Q: The target is a DUF4440 domain-containing protein from unclassified Acidobacteriota: MLTAKRAAVASTLLILGFITGLGARLPGQGKRDPTLEQLAREFAAAYTARDASKVAAFYADRAVVMPPDMPMVQGRENIEAYYLQGFAQSEGTLRLQPMESVIAGSSAYEAGTSSLVSVRGTGESAGKYVVVYERVRNEWKIVYDIFNNDPPVSR

The starting nanobody, numbered sequentially along its chain, is: QVQLQESGGGLVQAGGSLRLSCAASGSNFPINRFDWDRQAPGKQRELVATITYGGFTKYADSVKGRFTISRDNAKNTVYLQMNSLKPEDTAVYYCNAERYVYYFDLLEYWGQGTQVTVSS

This is the structural model for those sequences.
């Protein structure tokens, strides 16, 4: 009885400490890591330049991109081909706004919002994303990348 | 560059059937969504049917039960089977395609349209 109560109290304290720690790290309330924010800016710049090779270089060899309403695009070579084909016909400035980025050892993630502003500045599209990074030879590389759009104006 | 080629329109008597096709060329990646729109003389263009890559479909109330949208993802081609045609279905039918690049970069394409005429 006393041992079970002490174990329950110890478990409660660990749970409270964990809950308090977890509460401090809730999505949207965590810090934005400067290194990951710089990578997001560099990615957005390469995307805006429509440089498919440079965009693909942010991905690990075995990375996966998960666009809405189509199959996953697997592997850096396929990801580069995917971007190259789309870039032939797209325009505008990509903006990424990280909400939260977290480094946990050799892994990291970032969640945020995105927008695409036309070259004339008259239109803006919006979406959201989560990317997962792994550290590869002292560099952060994207291994999973999922995004989807906010709903467009009704048709 | 993606281009859309519509076919299958024509003249048909009321109660008849037609099958429209729209092939998307110039893309090695799937079209995320196809729509069929139509525009009758003196009327605004309206959405007739939509289909996503995963097979979600939506129809205008006026065509439910008579029209069926389908797609062949290997050919990047969308179809509209139109059965039990009525004179009010007379319109130019337009194919529309949407494809994502990445990060909300949406590309939209339109066909030139194909005429459907339903005589009474």
């Amino acid at each position: 009885m006393l041992t079970a109560k002490r174990a329950a109290v110890a478990s409660t304290l660990l749970i409270l400490g964990f809950i308090t720690g977890l509460g401090a790290r809730l999505p949207g309330q965590g810090k934005r890591d400067p290194t990951l924010e710089q990578l997001a800016r560099e990615f957005a710049a390469a995307y805006t330049a429509r440089d498919a090779s440079k965009v693909a270089a942010f991905y690990a060899d075995r990375a996966v991109v998960m666009p809405p309403d189509m199959p996953m695009v697997q592997g850096r070579e396929n990801i580069e081909a995917y971007y190259l084909q789309g870039f032939a016909q797209s325009e505008g400035t990509l903006r990424l706004q990280p909400m939260e980025s977290v480094i946990a050892g050799s892994s990291a993630y970032e969640a945020g919002t995105s927008s695409l502003v036309s070259v004339r500045g008259t239109g803006e599209s919006a979406g959201k994303y989560v990317v997962v990074y792994e550290r590869v030879r002292n560099e952060w590389k994207i291994v999973y990348d999922i995004f989807n759009n906010d709903p467009p104006v009704s048709r | 560059q993606v281009q859309l080629q519509e076919s299958g329109g024509g003249l048909v008597q009321a109660g008849g059937s037609l099958r429209l096709s729209c092939a998307a060329s110039g893309s090695n990646f799937p079209i995320n969504r196809f729509d069929w729109d139509r525009q009758a003389p003196g009327k605004q263009r309206e959405l007739v049917a939509t289909i996503t890559y995963g097979g979600f479909t939506k129809y205008a109330d006026s065509v439910k039960g008579r029209f069926t949208i389908s797609r062949d993802n290997a050919k990047n081609t969308v179809y509209l089977q139109m059965n039990s045609l009525k004179p009010e279905d007379t319109a130019v039918y337009y194919c529309n395609a949407e494809r994502y690049v990445y990060y909300f970069d949406l590309l939209e394409y339109w066909g030139q349209g194909t005429q459907v005429t339903v005589s009474s």

A: The structures and binding effects discussed here are all computed predictions rather than measurements.

Q: Does the replacement Y102→G leave the nanobody binding better or worse?

A: Better, in the prediction. This CDR3 tyrosine lies against target F43, Y47, Y83 and F147 and hydrogen-bonds to D145. Glycine makes only a backbone hydrogen bond to target Y82, but the binder's neighboring Y103 takes over the bonds to target Y47 and D145. Removing the ring probably lets the loop settle more comfortably. This becomes the current lead.

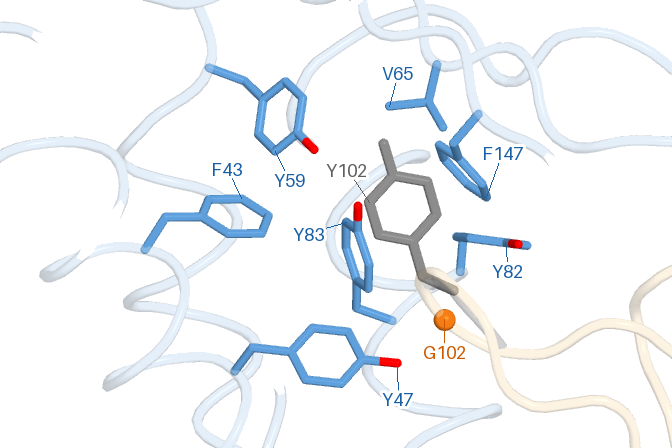
Y102→G near target F43, Y47, Y82 and Y83, with the old side chain gray, the new one orange and target residues blue. These views use one predicted model apiece and draw its polar contacts as dashes; some don't hold up in repeat predictions, and the text doesn't count them.

Q: After S27→N, R99→E and Y109→W, does binding go down?

A: Yes, predicted binding drops, so the lead stands. In CDR1, position 27 loses its light touch on target Q85. In CDR3, E99 gains a hydrogen bond to that glutamine, while W109 rests against target Q89 without the tyrosine's hydrogen bond. Losing the hydroxyl may matter, but this step cannot separate the replacements.

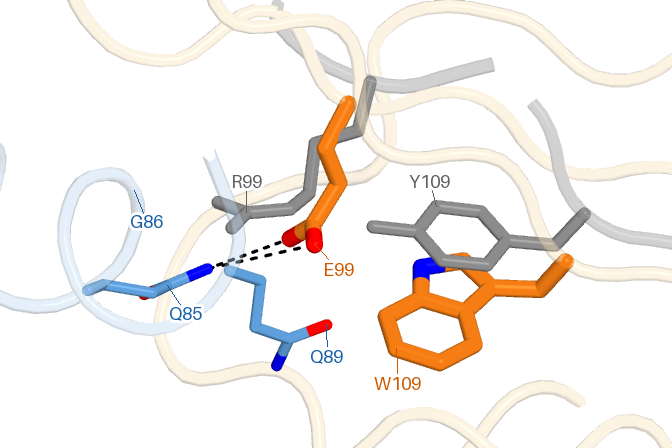
R99→E and Y109→W beside target Q85, G86 and Q89.

Q: Is binding enhanced by R99→Q, V101→L and E108→D?

A: Yes, it is predicted to be enhanced, and all three carry forward. Where valine meets target G86, leucine spans Y82, Q85 and G86 on the same helix. Binder Q99 only grazes target Q85, and position 108 has no lasting contact either way. Leucine's longer nonpolar reach is a plausible cause, though it is not tested alone.

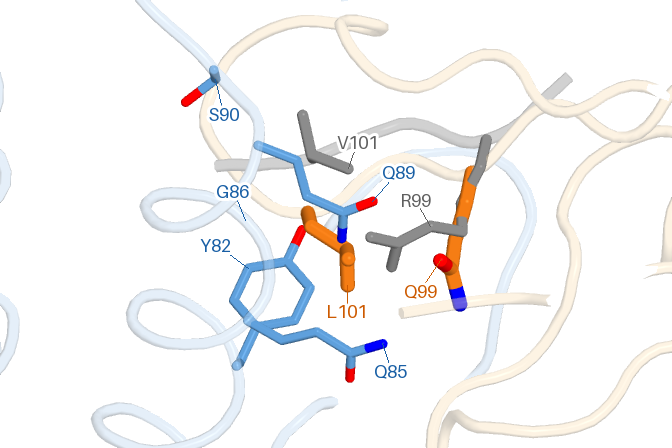
V101→L and R99→Q beside target Y82, Q85 and G86.

Q: If a variant with G102→E, Y103→H and L106→G were made, would it lose grip?

A: Yes, its modelled grip loosens greatly, and it is dropped. Glutamate hydrogen-bonds to target Y83 but brings a negative charge close to D145. Histidine bonds to target S114 while giving up the tyrosine's contacts with F43, L96, D145 and F147. Binder G106 merely brushes target N149. Charge repulsion and lost packing could both contribute.

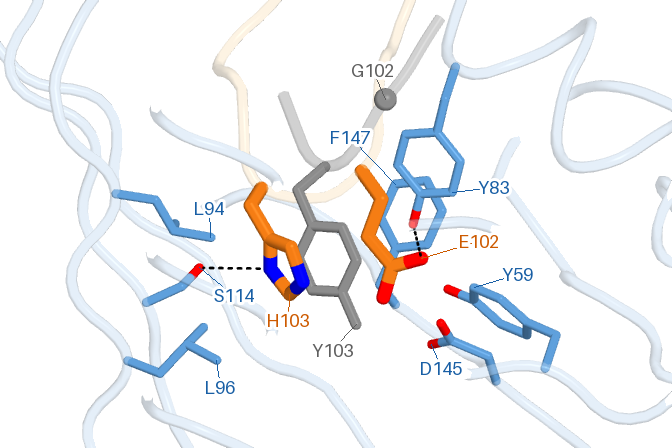
Y103→H and G102→E among target Y83, S114, D145 and F147.

Q: Should I prioritize N32→D when choosing binders to make?

A: No, predicted binding falls sharply, and the lead keeps asparagine. This CDR1 residue hydrogen-bonds to the backbone of target P68 and D69. Aspartate lacks its amide donor and might be repelled by target D69. That is tentative, because the variant cannot be placed reliably on the target.

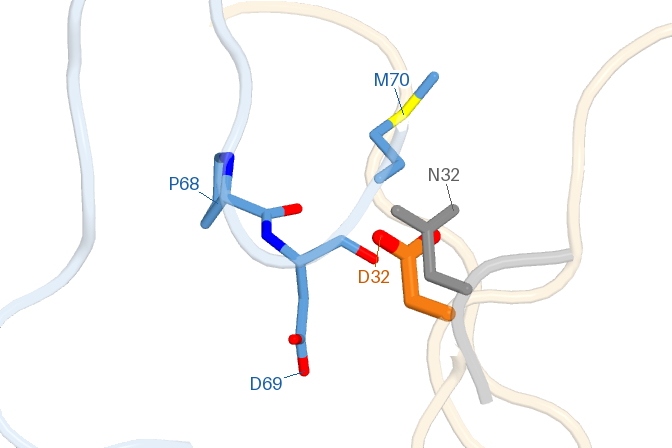
N32→D beside target P68, D69 and M70.

Q: Would T52→I, Q99→M and L101→I tighten or loosen the grip?

A: Loosen it greatly, according to the prediction, so none is kept. In CDR2, I52 gains a faint contact with target D69, while position 99 still only skims target Q85. Binder I101 trades target Q85 for Y83 and adds a backbone bond to Y47, and binder P30 leaves target M70. These contacts do not explain so large a loss.

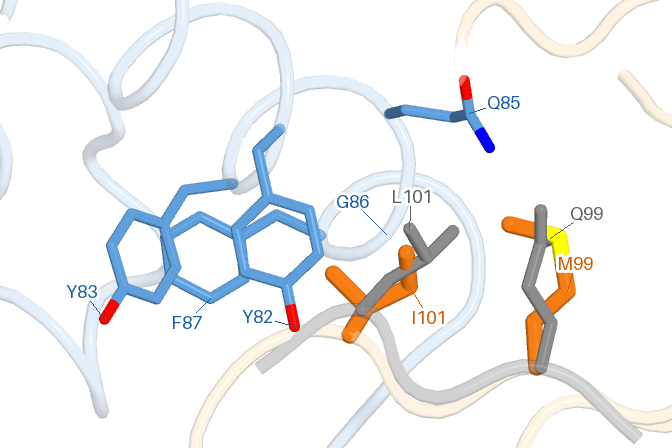
L101→I and Q99→M near target Y82, Y83, Q85 and G86.

Q: Tell me whether L101→I, Y103→R and Y109→Q leave binding better or worse than in the current lead.

A: Worse, as modelled, and the lead is unchanged. Arginine forms a salt bridge with target D145 but loses the tyrosine's packing against Y47, L94, L96 and Y129. Isoleucine retains only target G86, and position 109 lets go of target Q89. The new charge pair apparently cannot repay so much lost contact.

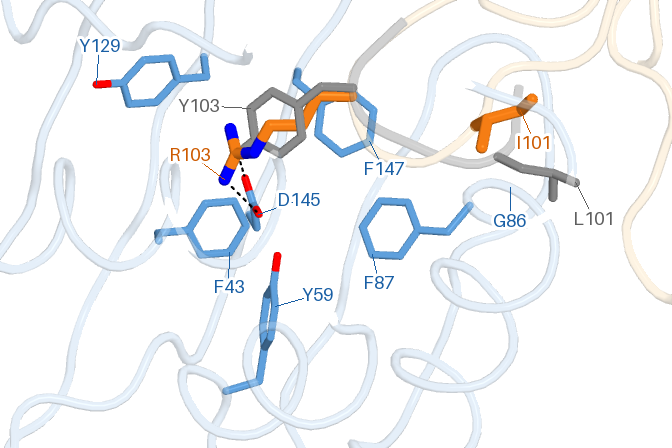
Y103→R and L101→I with target F43, G86, D145 and F147.

Q: After G26→Y, L101→I and F104→A, does binding go down?

A: No, predicted binding stays about level, and the lead is retained. Alanine loses the phenylalanine's contacts with target L94, L116, G127 and N149, but gains backbone hydrogen bonds to strand residues S114 and S125. Isoleucine sits against target G86 and F87, and binder position 26 remains marginal. The ring at 104 may be dispensable, and isoleucine at 101 is evidently not always costly.

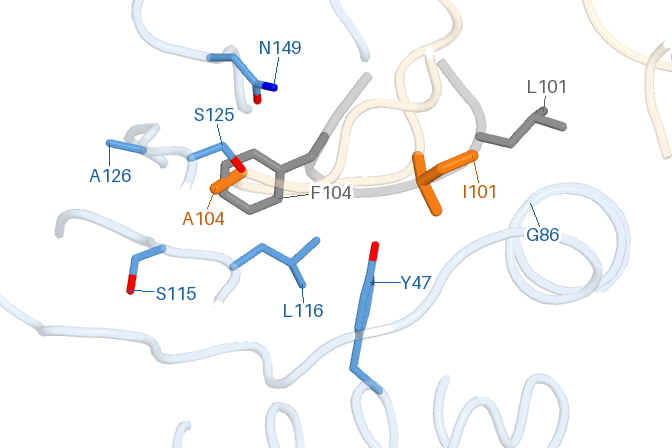
F104→A and L101→I near target G86, S115, L116 and S125.

Q: Is binding enhanced by N28→Y, L106→T and L107→A?

A: No, it is computed to be essentially unaltered, so these are not adopted. Position 28 hardly reaches target Q85 with either side chain, and 106 makes no stable contact. Alanine at 107 weakens the packing on target Q89, perhaps offset by new hydrogen bonds elsewhere, including one from binder Q99 to target Q85.

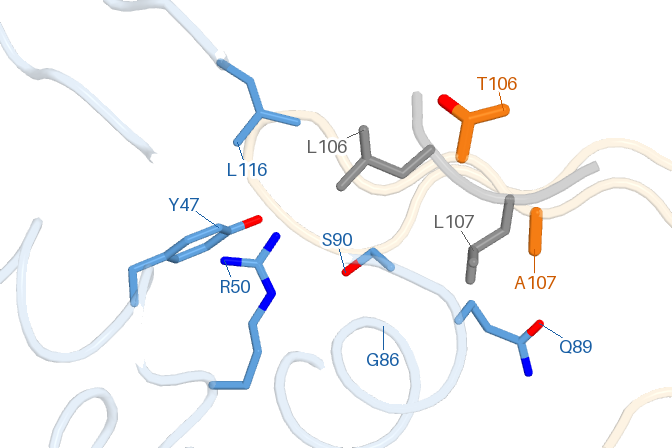
L107→A and L106→T near target G86, Q89 and S90.

Q: Would a G102→K variant lose grip on the target?

A: Yes, its expected grip is far looser, so glycine stays. Lysine reaches target Y83 and F147 and forms a salt bridge with D145, but binder Y103 loses its bonds to target Y47 and D145. Tyrosine, lysine and, in combination, glutamate all fare worse than glycine, suggesting that space or backbone freedom matters more here than charge.

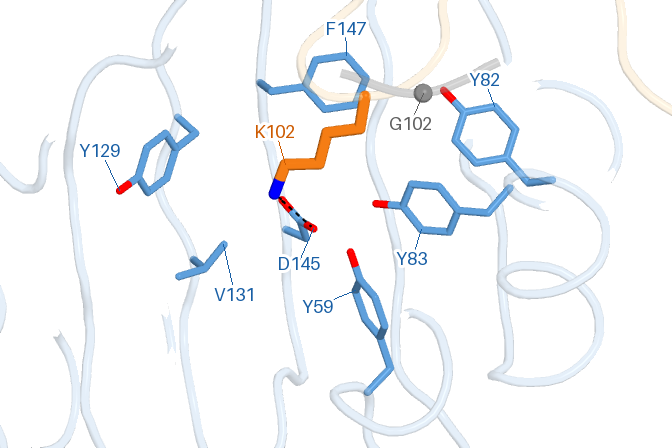
G102→K among target Y82, Y83, D145 and F147.

Q: Should I prioritize N32→A, E98→R and F104→G?

A: Yes, predicted binding rises, and this becomes the current lead. Alanine exchanges the asparagine's hydrogen bonds for packing on target D69, without adding a charge. Glycine gives up the ring's broad packing and makes backbone bonds to target S125 and N149. Position 98 has no persistent contact before or after. Smaller residues may let the loops fit more closely, but the step does not isolate a cause.

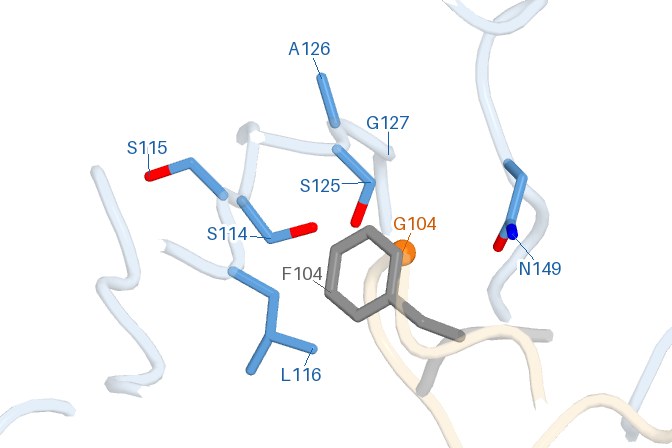
F104→G beside target S114, S125, A126 and N149.

Q: Would R33→N tighten or loosen the grip?

A: Loosen it, the prediction says, so arginine remains. It has no steady hold on the target, and asparagine only brushes target D69. Binder F29 gains contact with target Q85 as binder V2 loses it. These small shifts offer no clear explanation.

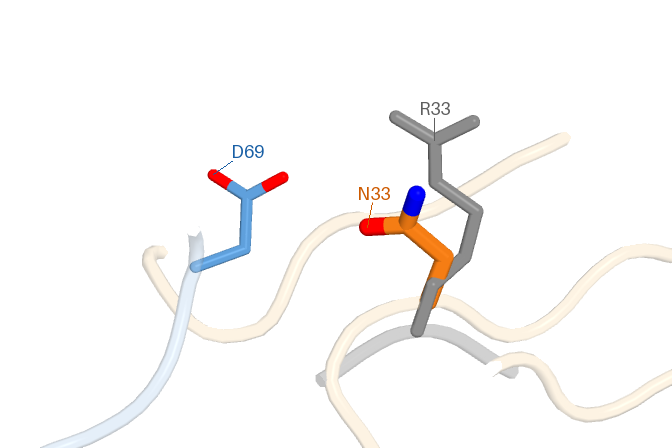
R33→N near target D69.

Q: Do Y100→G and Y103→N leave binding better or worse?

A: Far worse in the prediction, and both are discarded. Their backbone bonds to target Y82 and S114 survive. However, position 100 loses its packing on target P68 and N149, and 103 loses target F43, L96, Y129, D145 and F147. Removing both rings probably leaves too much nonpolar surface uncovered.

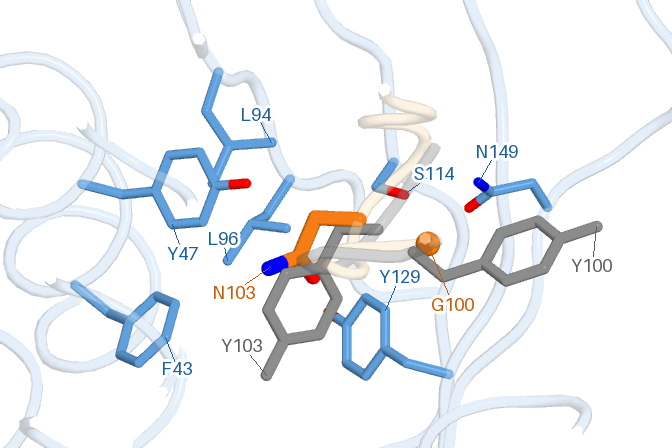
Y103→N and Y100→G among target F43, L94, L96, Y129 and N149.

Q: Does binding go down after F29→D?

A: Yes, modelled binding declines, and the lead keeps phenylalanine. Its ring in CDR1 covers target M70, V73, A81 and Y82, whereas aspartate touches only Q85. That largely hydrophobic patch is likely a poor home for a small charged side chain.

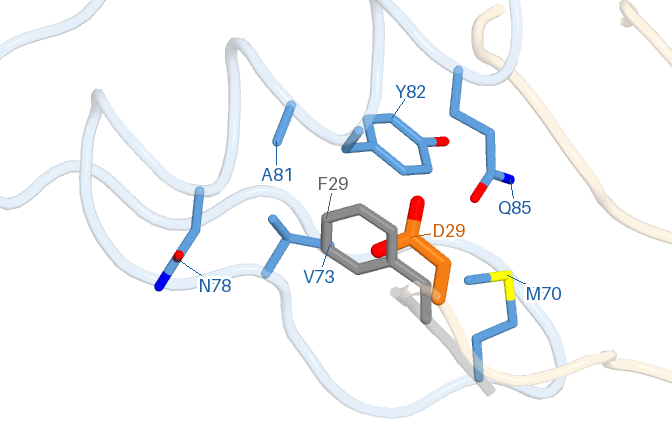
F29→D near target M70, V73, A81, Y82 and Q85.

Q: Is binding enhanced by F29→I, Y53→V and G104→N?

A: No, it is predicted to be greatly diminished, so the lead holds. Isoleucine keeps target M70 and Y82 but misses V73 and A81. Valine in CDR2 still meets target M70 and P71. Asparagine gains a bond to target S114 and loses the backbone bond to N149, while binder Y103 loses its own bond to target S114. Thinner packing and competition for that serine are both possible causes.

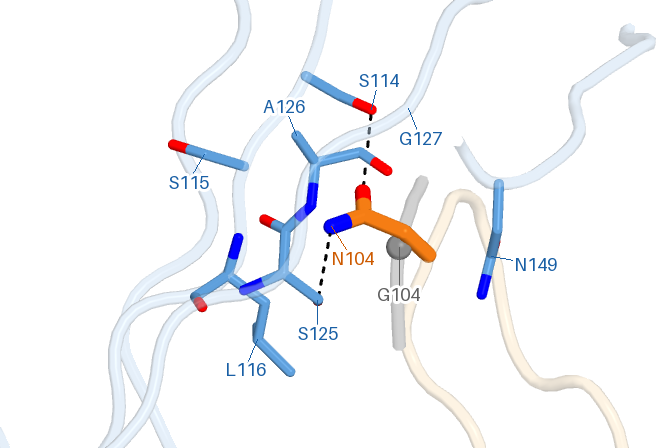
G104→N beside target S114, S125, A126 and N149.

Q: If Y103→P and L106→A were made, would the binder lose grip?

A: No, its predicted grip tightens, and both are kept. Proline gives up target F43, L94, L96 and D145, but retains Y129, F147 and the backbone bond to S114, and adds packing on S114 and G127. Binder G102 gains a backbone bond to target Y47, while position 106 still only grazes target N149. Proline may hold the loop in a favorable shape while supplying nonpolar contact, although its effect is not separated from alanine's.

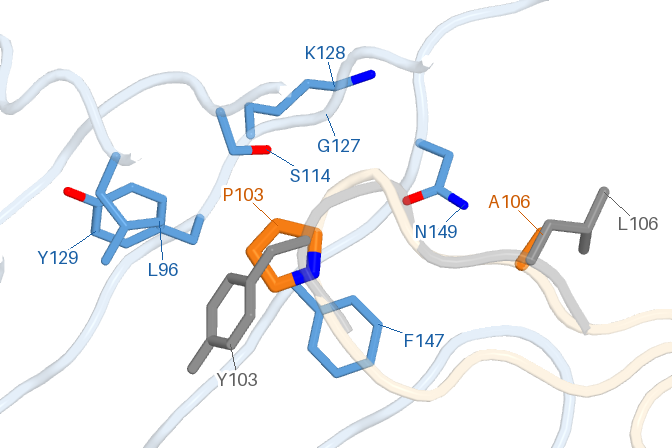
Y103→P and L106→A near target S114, G127, Y129 and F147.

Q: Which design is best overall?

A: The one from that last step, which has a confidently modelled interface and is predicted to bind far better than the start. It carries N32→A, E98→R, R99→Q, V101→L, Y102→G, Y103→P, F104→G, L106→A and E108→D: QVQLQESGGGLVQAGGSLRLSCAASGSNFPIARFDWDRQAPGKQRELVATITYGGFTKYADSVKGRFTISRDNAKNTVYLQMNSLKPEDTAVYYCNARQYLGPGDALDYWGQGTQVTVSS

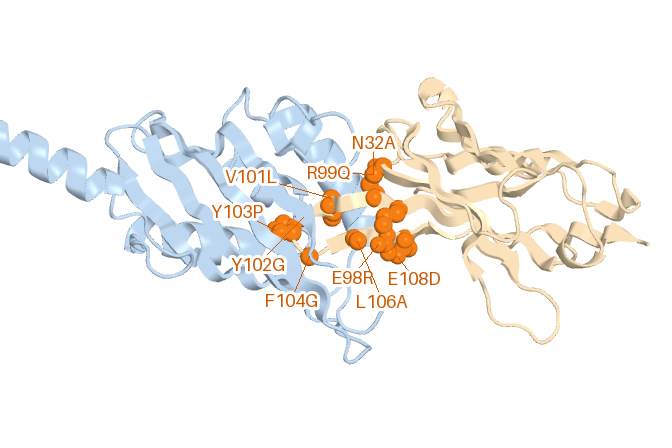
The final complex, with the target pale blue, the binder pale orange and side chains that differ from the start as orange spheres.

Q: What does this target want from a binder?

A: The predictions favor a compact CDR3 tip, G102, P103 and G104, whose backbone bonds to target Y47, S114 and N149. Larger side chains pack beside it: binder Y100 against target P68 and F147, and binder L101 against target Y47, Y82, Y83, G86 and F87. Binder D105, never varied, hydrogen-bonds to target Y47 and S90, while binder L107 and Y109 meet target Q89.

Outside CDR3, they favor aromatic F29 on the target's hydrophobic patch around V73 and Y82, a small neutral residue at 32 beside target D69, and arginine at 33, for unclear reasons. Binder Y53 covers target M70 and P71.

They disfavor large side chains at 102 and aspartate at 29 or 32, each shown by single replacements. Histidine, arginine or asparagine at 103 and asparagine at 104 also look unfavorable, though only combined steps support that. Neither variant that forms a salt bridge with target D145 improves predicted binding, so the fit of the loop appears to matter more than pairing that charge.